Side-chain changes in a nanobody against nucleoid-associated protein EDD63_11164

The target was the nucleoid-associated protein EDD63_11164 from Erysipelotrichaceae.

Target sequence: MDLNALMKQAQKMQKDMAKQENELKEKQYVSSVGGGVVEITMNGAFEVVSVFIKDEVLDQDNQGMIEELVQMAMNDVLKQATEEKEAAMASLTGGMKIPGM

Starting nanobody, numbered sequentially along the chain: QVQLQESGGGLVQAGGSLRLSCAASGRTDGIFLYGWYRQAPGKEREFVATIQNGGATSYADSVKGRFTISRDNAKNTVYLQMNSLKPEDTAVYYCAANAPDHVSVNVDDEESYNYWGQGTQVTVSS

Structure prediction before any mutation:
Amino acid sequence: MDLNALMKQAQKMQKDMAKQENELKEKQYVSSVGGGVVEITMNGAFEVVSVFIKDEVLDQDNQGMIEELVQMAMNDVLKQATEEKEAAMASLTGGMKIPGM
Amino acid sequence: QVQLQESGGGLVQAGGSLRLSCAASGRTDGIFLYGWYRQAPGKEREFVATIQNGGATSYADSVKGRFTISRDNAKNTVYLQMNSLKPEDTAVYYCAANAPDHVSVNVDDEESYNYWGQGTQVTVSS
């Protein structure tokens, strides 16, 4: 195998890996809690894409309920995004665990 | 429960446009996720687009820039505007929705949807 062929293979592999990484980061996860009162969406890059709270509950008497539902939805969507990233990494490594991922 | 009914399918020439509608009925208050899927003959059903209660959207790469998902909450209706249609877009298009509480889901995963319509045929001729 000549050096030019090796370089072309490496460039294709790097492009394919970058595409796969971008596809994972663009996946979206949503959590809905409280019968739809709070909805939080996060992507695979762990960015919050949107937060939705029903108008009907926007009242100072509901502050504690809203705060609790936001915490619940945020933890749920973060867990989902983390588990999907771990599953994708496990598929790439043939099932071997990678500490810290 | 929730019932979904698609409409707007049909035969169109390549380069043309169609608008699909999905009317939701029943207990729709809890719906937080709508999606469109399609299944071509001999192929597995594939993700097309999704829209969340908060307005966030996601699209399959094959339709980005050509298809637009939207919703009218007052009518409990979701739309798929399909422009620049290609013969490869020929399929049965299904509306899907999710209403379970306390669920965190991947929006482009078919298992995230627990209500499905009967489908509407879209045929794109060359």

All structures and binding outcomes here were predicted from modeled complexes, and none was measured.

The first design made the change N53Y in CDR2, where Asn53 had a backbone hydrogen bond to target Glu39 and lay against target Phe52. N53Y yielded a binder predicted to grip less firmly than the starting nanobody, which remained the template, the best design so far. The tyrosine could not be placed reliably, but its ring may have been too bulky for the site.

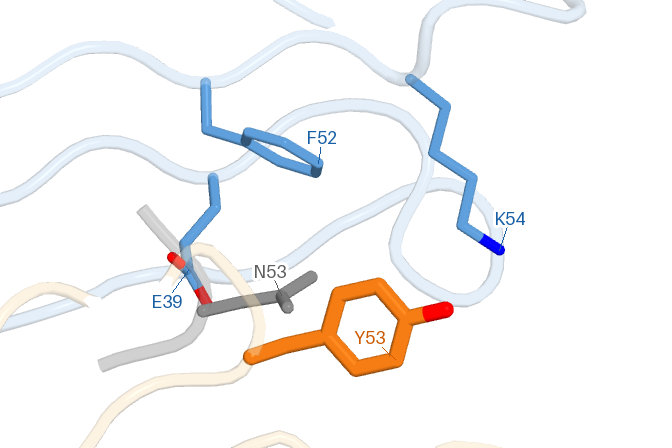
N53Y near target Glu39, Phe52 and Lys54, with the old side chain gray, the new one orange and target residues blue. Each close-up shows one of several predicted models, with close polar atoms joined by dashes; the text counts only contacts that most of the models share.

V105Y and N106R came together in CDR3. Val105 had shared a backbone hydrogen bond with target Val30, and Asn106 had rested on target Tyr29. This form was predicted to perform worse than the template and was set aside. No dependable structure emerged, though two larger side chains might have disturbed the loop's pairing with the target strand.

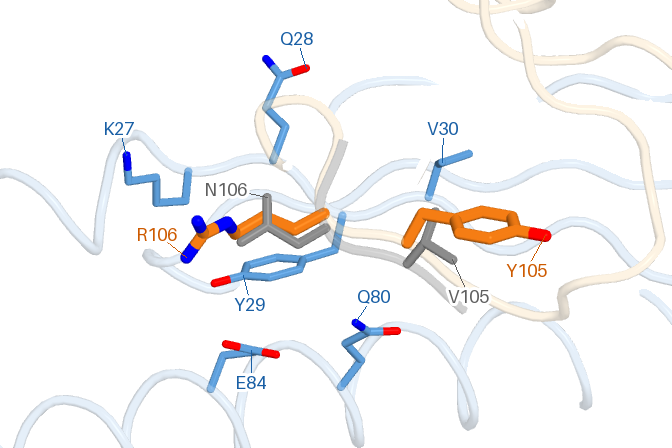
V105Y and N106R beside target Lys27 to Val30, Gln80 and Glu84.

V107M replaced a CDR3 valine that paired its backbone with target Gln28 and packed against target Gln28 and Val30. The variant's predicted affinity was lower than the template's, so valine stayed. The new contacts were uncertain. Valine branches at its beta carbon and favors extended strands, which plausibly suited this position better than flexible methionine.

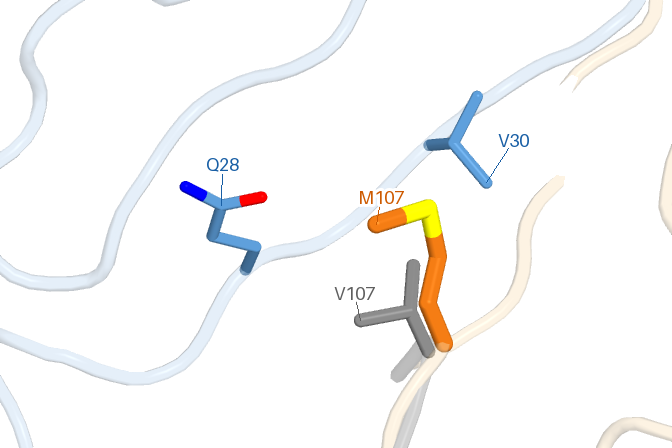
V107M with target Gln28 and Val30.

N106Y, on its own, exchanged the asparagine lying on target Tyr29 for an aromatic residue. It yielded a binder expected to grip about as firmly as the template, and it was not kept. Although the pose was unresolved, the result suggested that a large side chain was tolerable here without being useful.

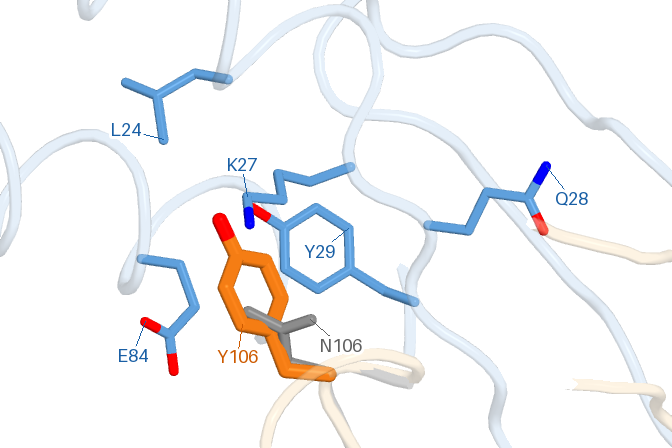
N106Y among target Leu24, Lys27, Tyr29 and Glu84.

The next design combined F32R in CDR1 with V105A. Binder Phe32 had covered target Val30 and Ser32, while Val105 had bonded to the backbone of that same Val30. Against the target, this form was computed to perform worse than the template. The model gave no trustworthy arrangement, but both changes reduced hydrophobic character near target Val30, and either could have been responsible.

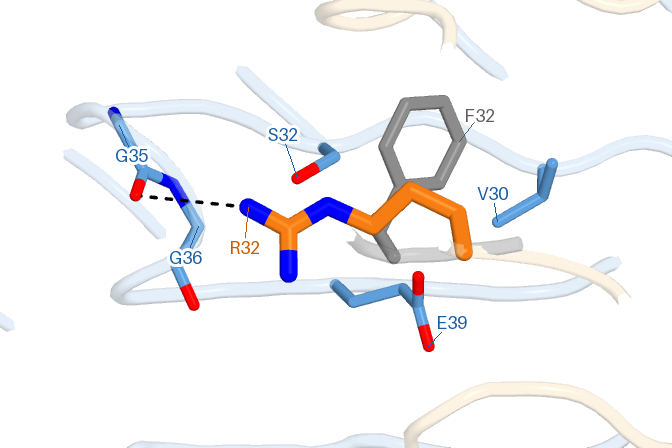
F32R near target Val30, Ser32 and Glu39.

S104A and N106A shortened two CDR3 side chains. Ser104 had touched target Ser31 and Asp76 and hydrogen-bonded to the latter's backbone, and Asn106 had contacted target Tyr29. The variant's modeled affinity was higher than the template's, and it became the new template.

Ala104 still met target Ser31 and Asp76 and added Val77 and Gln80 on the target helix, while Ala106 stayed on target Tyr29. A methyl group may have nestled between strand and helix more easily than serine's polar side chain, although neither change was tested alone. The gain came despite apparent costs. Binder Gln52 lost a hydrogen bond to target Gln28, Asn53 left target Phe52, Val103 lost its backbone pairing with target Ser32, and Asp109 approached the like charge of target Glu84.

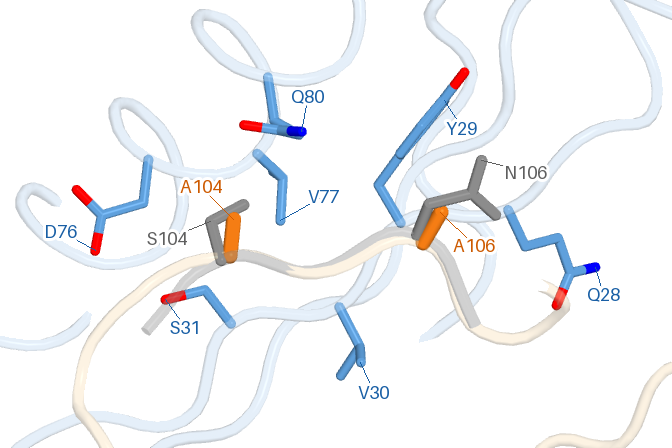
S104A and N106A with target Tyr29, Ser31, Asp76, Val77 and Gln80.

Q52H and A56Y were then made in CDR2. Gln52 had packed against target Val30 and Thr41 and hydrogen-bonded to the threonine, whereas Ala56 had only grazed target Ser50. The pair yielded a binder predicted to hold the target less firmly than the template did. With no reliable pose, a lost glutamine hydrogen bond and crowding by tyrosine both remained possible causes.

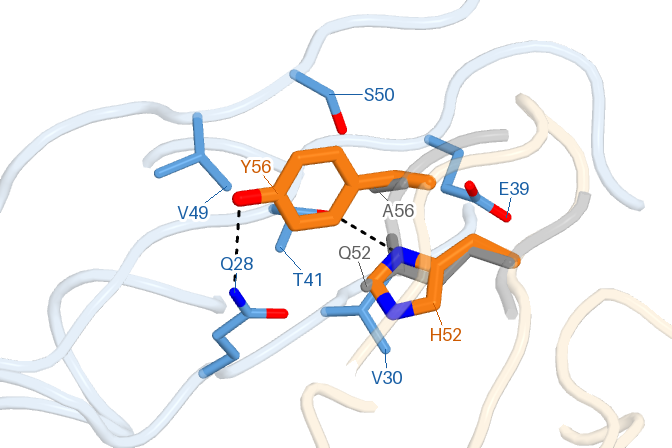
Q52H and A56Y near target Val30, Glu39, Thr41 and Ser50.

L33I and V105K altered two neighbors of target Val30, which Leu33 in CDR1 had met by packing and Val105 through the backbone. In the prediction, this form performed worse than the template. Its geometry was unclear. A charge beside a nonpolar patch could have been costly, but so could isoleucine's different branching.

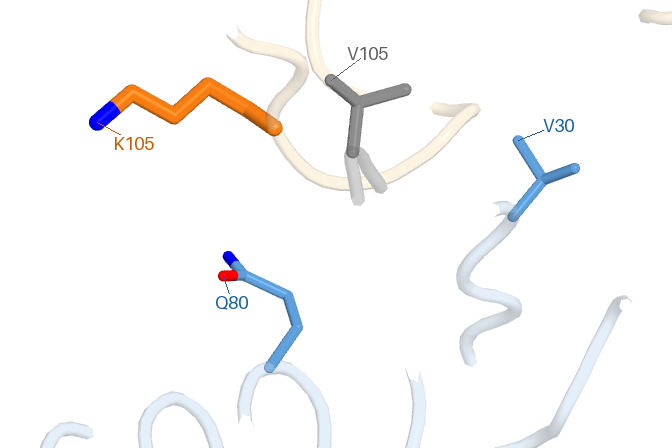
V105K laid onto the template's pose, with target Val30 and Gln80.

A106V and V107Y enlarged the alanine on target Tyr29 and the valine on target Gln28 and Val30. The computed affinity fell below the template's, and neither change was kept. The new side chains could not be located with confidence, but the result echoed V107M and fitted a preference for valine at binder position 107.

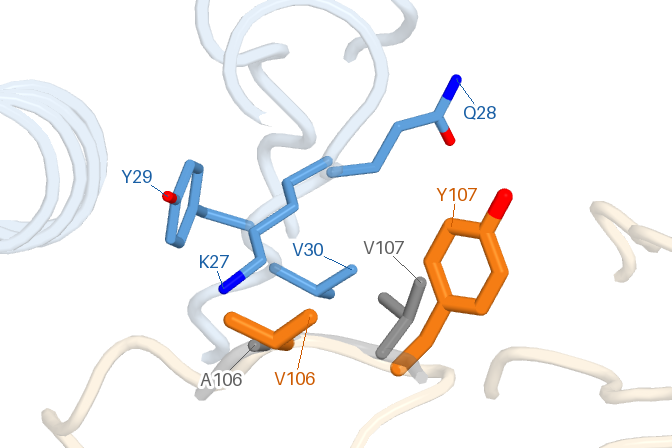
A106V and V107Y along target Lys27 to Val30.

A104W was paired with V107E. Ala104 had sat among target Ser31, Asp76, Val77 and Gln80, and Val107 had lain on target Gln28 and Val30. These changes yielded a binder predicted to grip far less firmly than the template. No convincing complex was obtained. Tryptophan probably exceeded the space around the alanine, and glutamate may have spoiled a nonpolar contact.

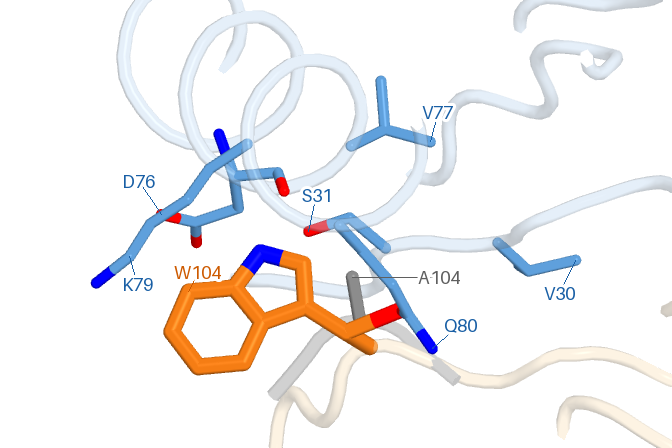
A104W among target Ser31, Asp76, Val77 and Gln80.

T57N changed a CDR2 threonine that only brushed target Gln28. This form was expected to perform on a par with the template and was not adopted. Asn57 made the same glancing contact, so exchanging small polar residues at the rim apparently mattered little.

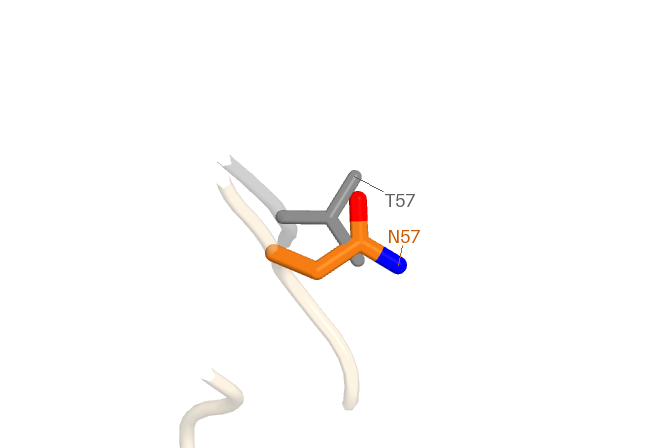
T57N, with no target residue close enough to be drawn.

G54F in CDR2 came with P100H in CDR3. Gly54 had made a backbone hydrogen bond to target Glu39, and Pro100 had no lasting contact with the target. The variant's predicted affinity was far higher than the template's, and both changes were carried forward.

Phe54 packed against target Glu39 and Phe52, while His100 made no consistent contact. Elsewhere, binder Gln52 gained a hydrogen bond to target Glu39, Asp101 gained one to the backbone of target Gly34, and His102 settled on target Met72. An aromatic ring covering surface that glycine had left open was an attractive explanation. However, removing proline could also have let CDR3 adjust, and this design did not separate the two effects.

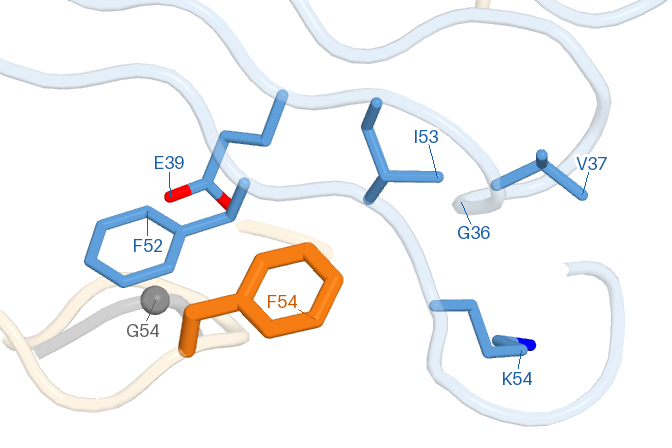
G54F beside target Val37, Glu39, Phe52 and Lys54.

V103I and A104L enlarged adjacent CDR3 residues. Val103 had lightly touched target Val30, Ser31 and Asp76, and Ala104 had fitted against target Asp76, Val77 and Gln80. The resulting binder was modeled to grip much less firmly than the template. Its pose was uncertain, but as with tryptophan, crowding against the helix at binder position 104 was a reasonable suspicion.

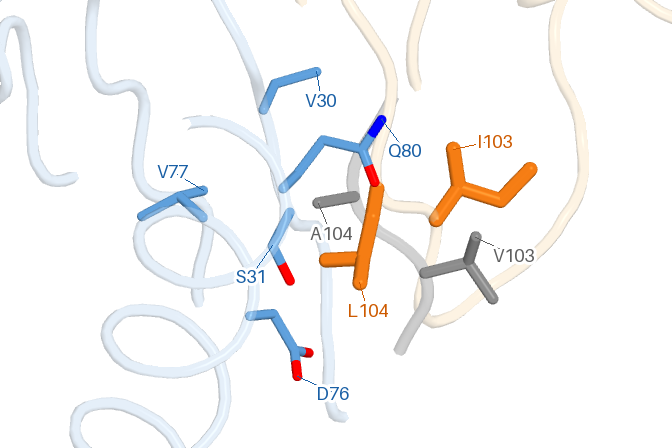
V103I and A104L with target Val30, Ser31, Asp76, Val77 and Gln80.

H100G removed a CDR3 side chain that had no steady partner on the target. This form was predicted to perform better than the template and replaced it. Gly100 had no steady partner either, so the contacts did not explain the gain. Glycine allows backbone angles that other residues disfavor, which may have eased the loop into its bound shape.

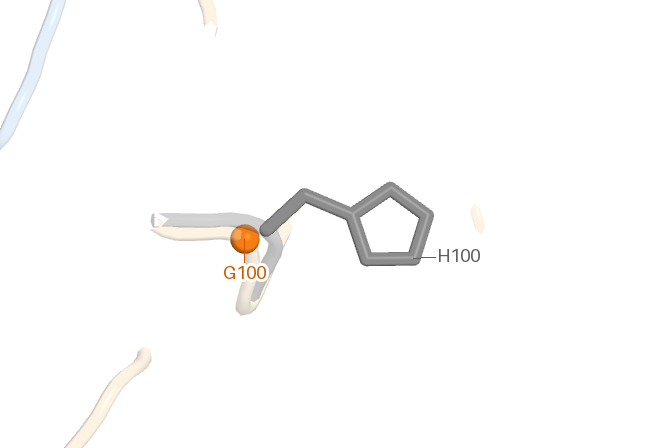
H100G, with no target residue within drawing distance.

F32D and A104M changed the phenylalanine on target Val30 and Ser32 and the alanine on target Asp76, Val77 and Gln80. The variant's computed affinity was far lower than the template's. Binder Asp32 touched and hydrogen-bonded to target Ser32 but no longer covered Val30, and Met104 reached only target Asp76. Binder Val103 regained its backbone bond with target Ser32, but Leu33, Gln52 and Asp101 lost contacts with target Val30, Glu39 and Val33, respectively. The new hydrogen bonds seemingly could not repay the lost packing.

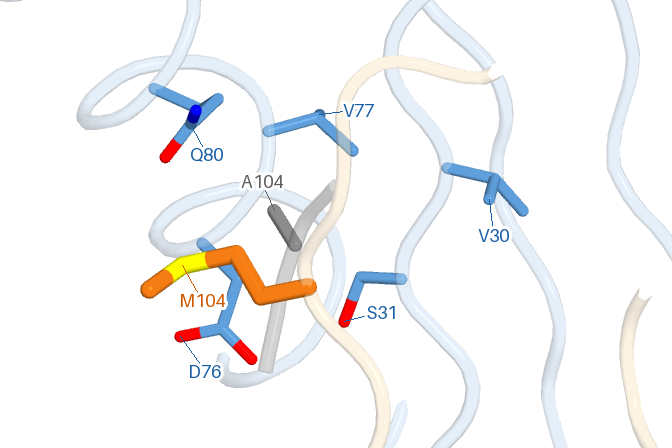
A104M near target Ser31, Asp76, Val77 and Gln80.

V103M and V107S replaced two valines. Val103 had skimmed target Val30 to Ser32 and Asp76, and Val107 had packed against target Gln28 and Val30. The changes yielded a binder expected to grip far less firmly than the template. Met103 made a backbone hydrogen bond to target Ser31. Ser107 kept the backbone pairing with target Gln28 but lost the packing, while binder Leu33 left target Val30 and Gln52 lost its bond to target Glu39. Either change could have contributed, but backbone pairing alone appeared insufficient at binder position 107.

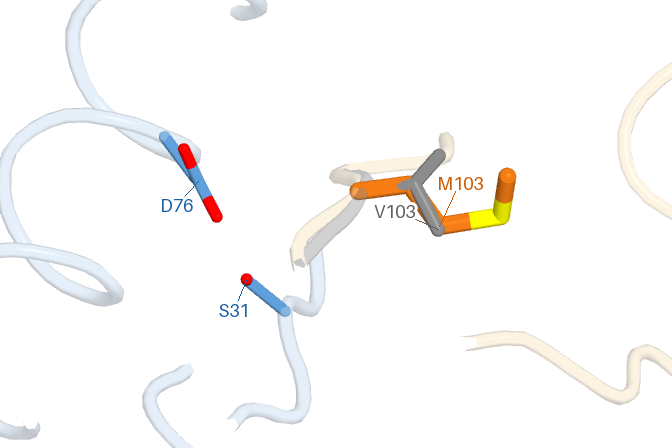
V103M with target Ser31 and Asp76.

S58N altered a CDR2 serine with no regular target contact. In the model, this form performed about as well as the template, which was retained. Asn58 just reached target Gln28, and binder Asn53 lost its backbone bond to target Glu39. The changed residue was probably too peripheral to matter much.

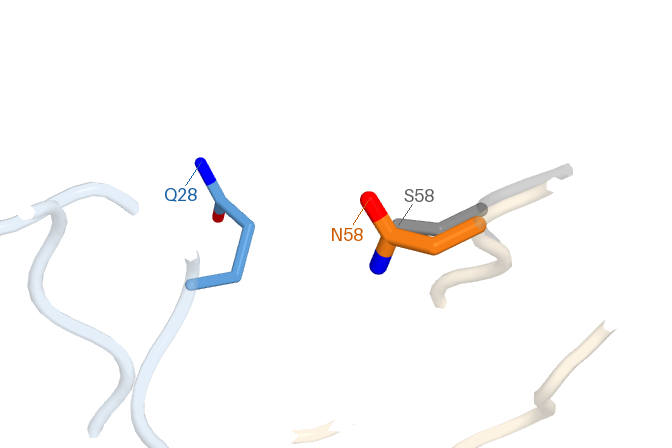
S58N near target Gln28.

F32Q and A104H replaced the ring over target Val30 and Ser32 and the methyl group against target Asp76, Val77 and Gln80. The variant's predicted affinity was far below the template's. No reliable structure was available, but a polar residue at binder position 32 and a bulky one at 104 repeated features of earlier losses.

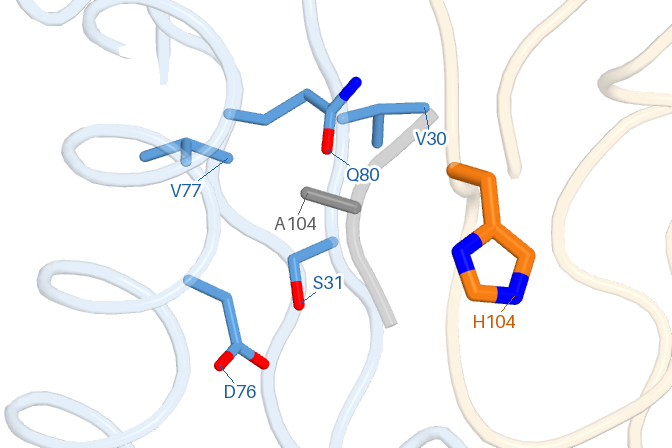
A104H laid onto the template's pose, with target Ser31, Asp76, Val77 and Gln80.

The best design overall was the template produced by H100G. It differed from the start by G54F, P100G, S104A and N106A and was predicted to bind far better, with moderate confidence in the modeled interface.

Its sequence: QVQLQESGGGLVQAGGSLRLSCAASGRTDGIFLYGWYRQAPGKEREFVATIQNFGATSYADSVKGRFTISRDNAKNTVYLQMNSLKPEDTAVYYCAANAGDHVAVAVDDEESYNYWGQGTQVTVSS

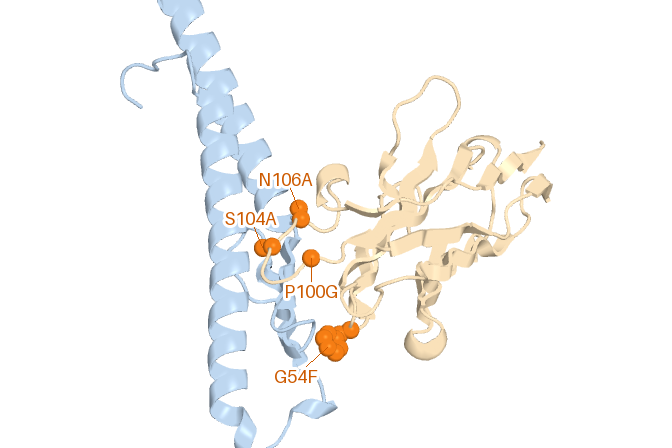
The whole final complex, with the target pale blue, the binder pale orange and side chains that differ from the start as orange spheres.

The predictions favored a binder whose CDR3 ran along a target strand, with His102, Val105 and Val107 pairing their backbones with target Ser32, Val30 and Gln28. Binder Phe32, Leu33 and Val107 gave target Val30 a hydrophobic cover. Polar support came from binder Gln52 and Asn53 at target Glu39, Asp101 at target Gly34 and Gly35, and Asp109 in a salt bridge with target Lys27. The favored designs also had a small Ala104 against the target helix and an aromatic Phe54 against target Phe52, though each arrived with a second change. Binder position 100 did better with glycine than histidine, and position 106 accepted both small and aromatic residues.

The predictions argued most strongly against bulk at binder position 104, which accompanied a large loss every time, always alongside another change. They also disfavored replacing Val107 and putting tyrosine at 53 and, on the evidence of paired changes only, making position 32 polar or replacing Val105. Small polar exchanges at binder positions 57 and 58 offered no predicted benefit.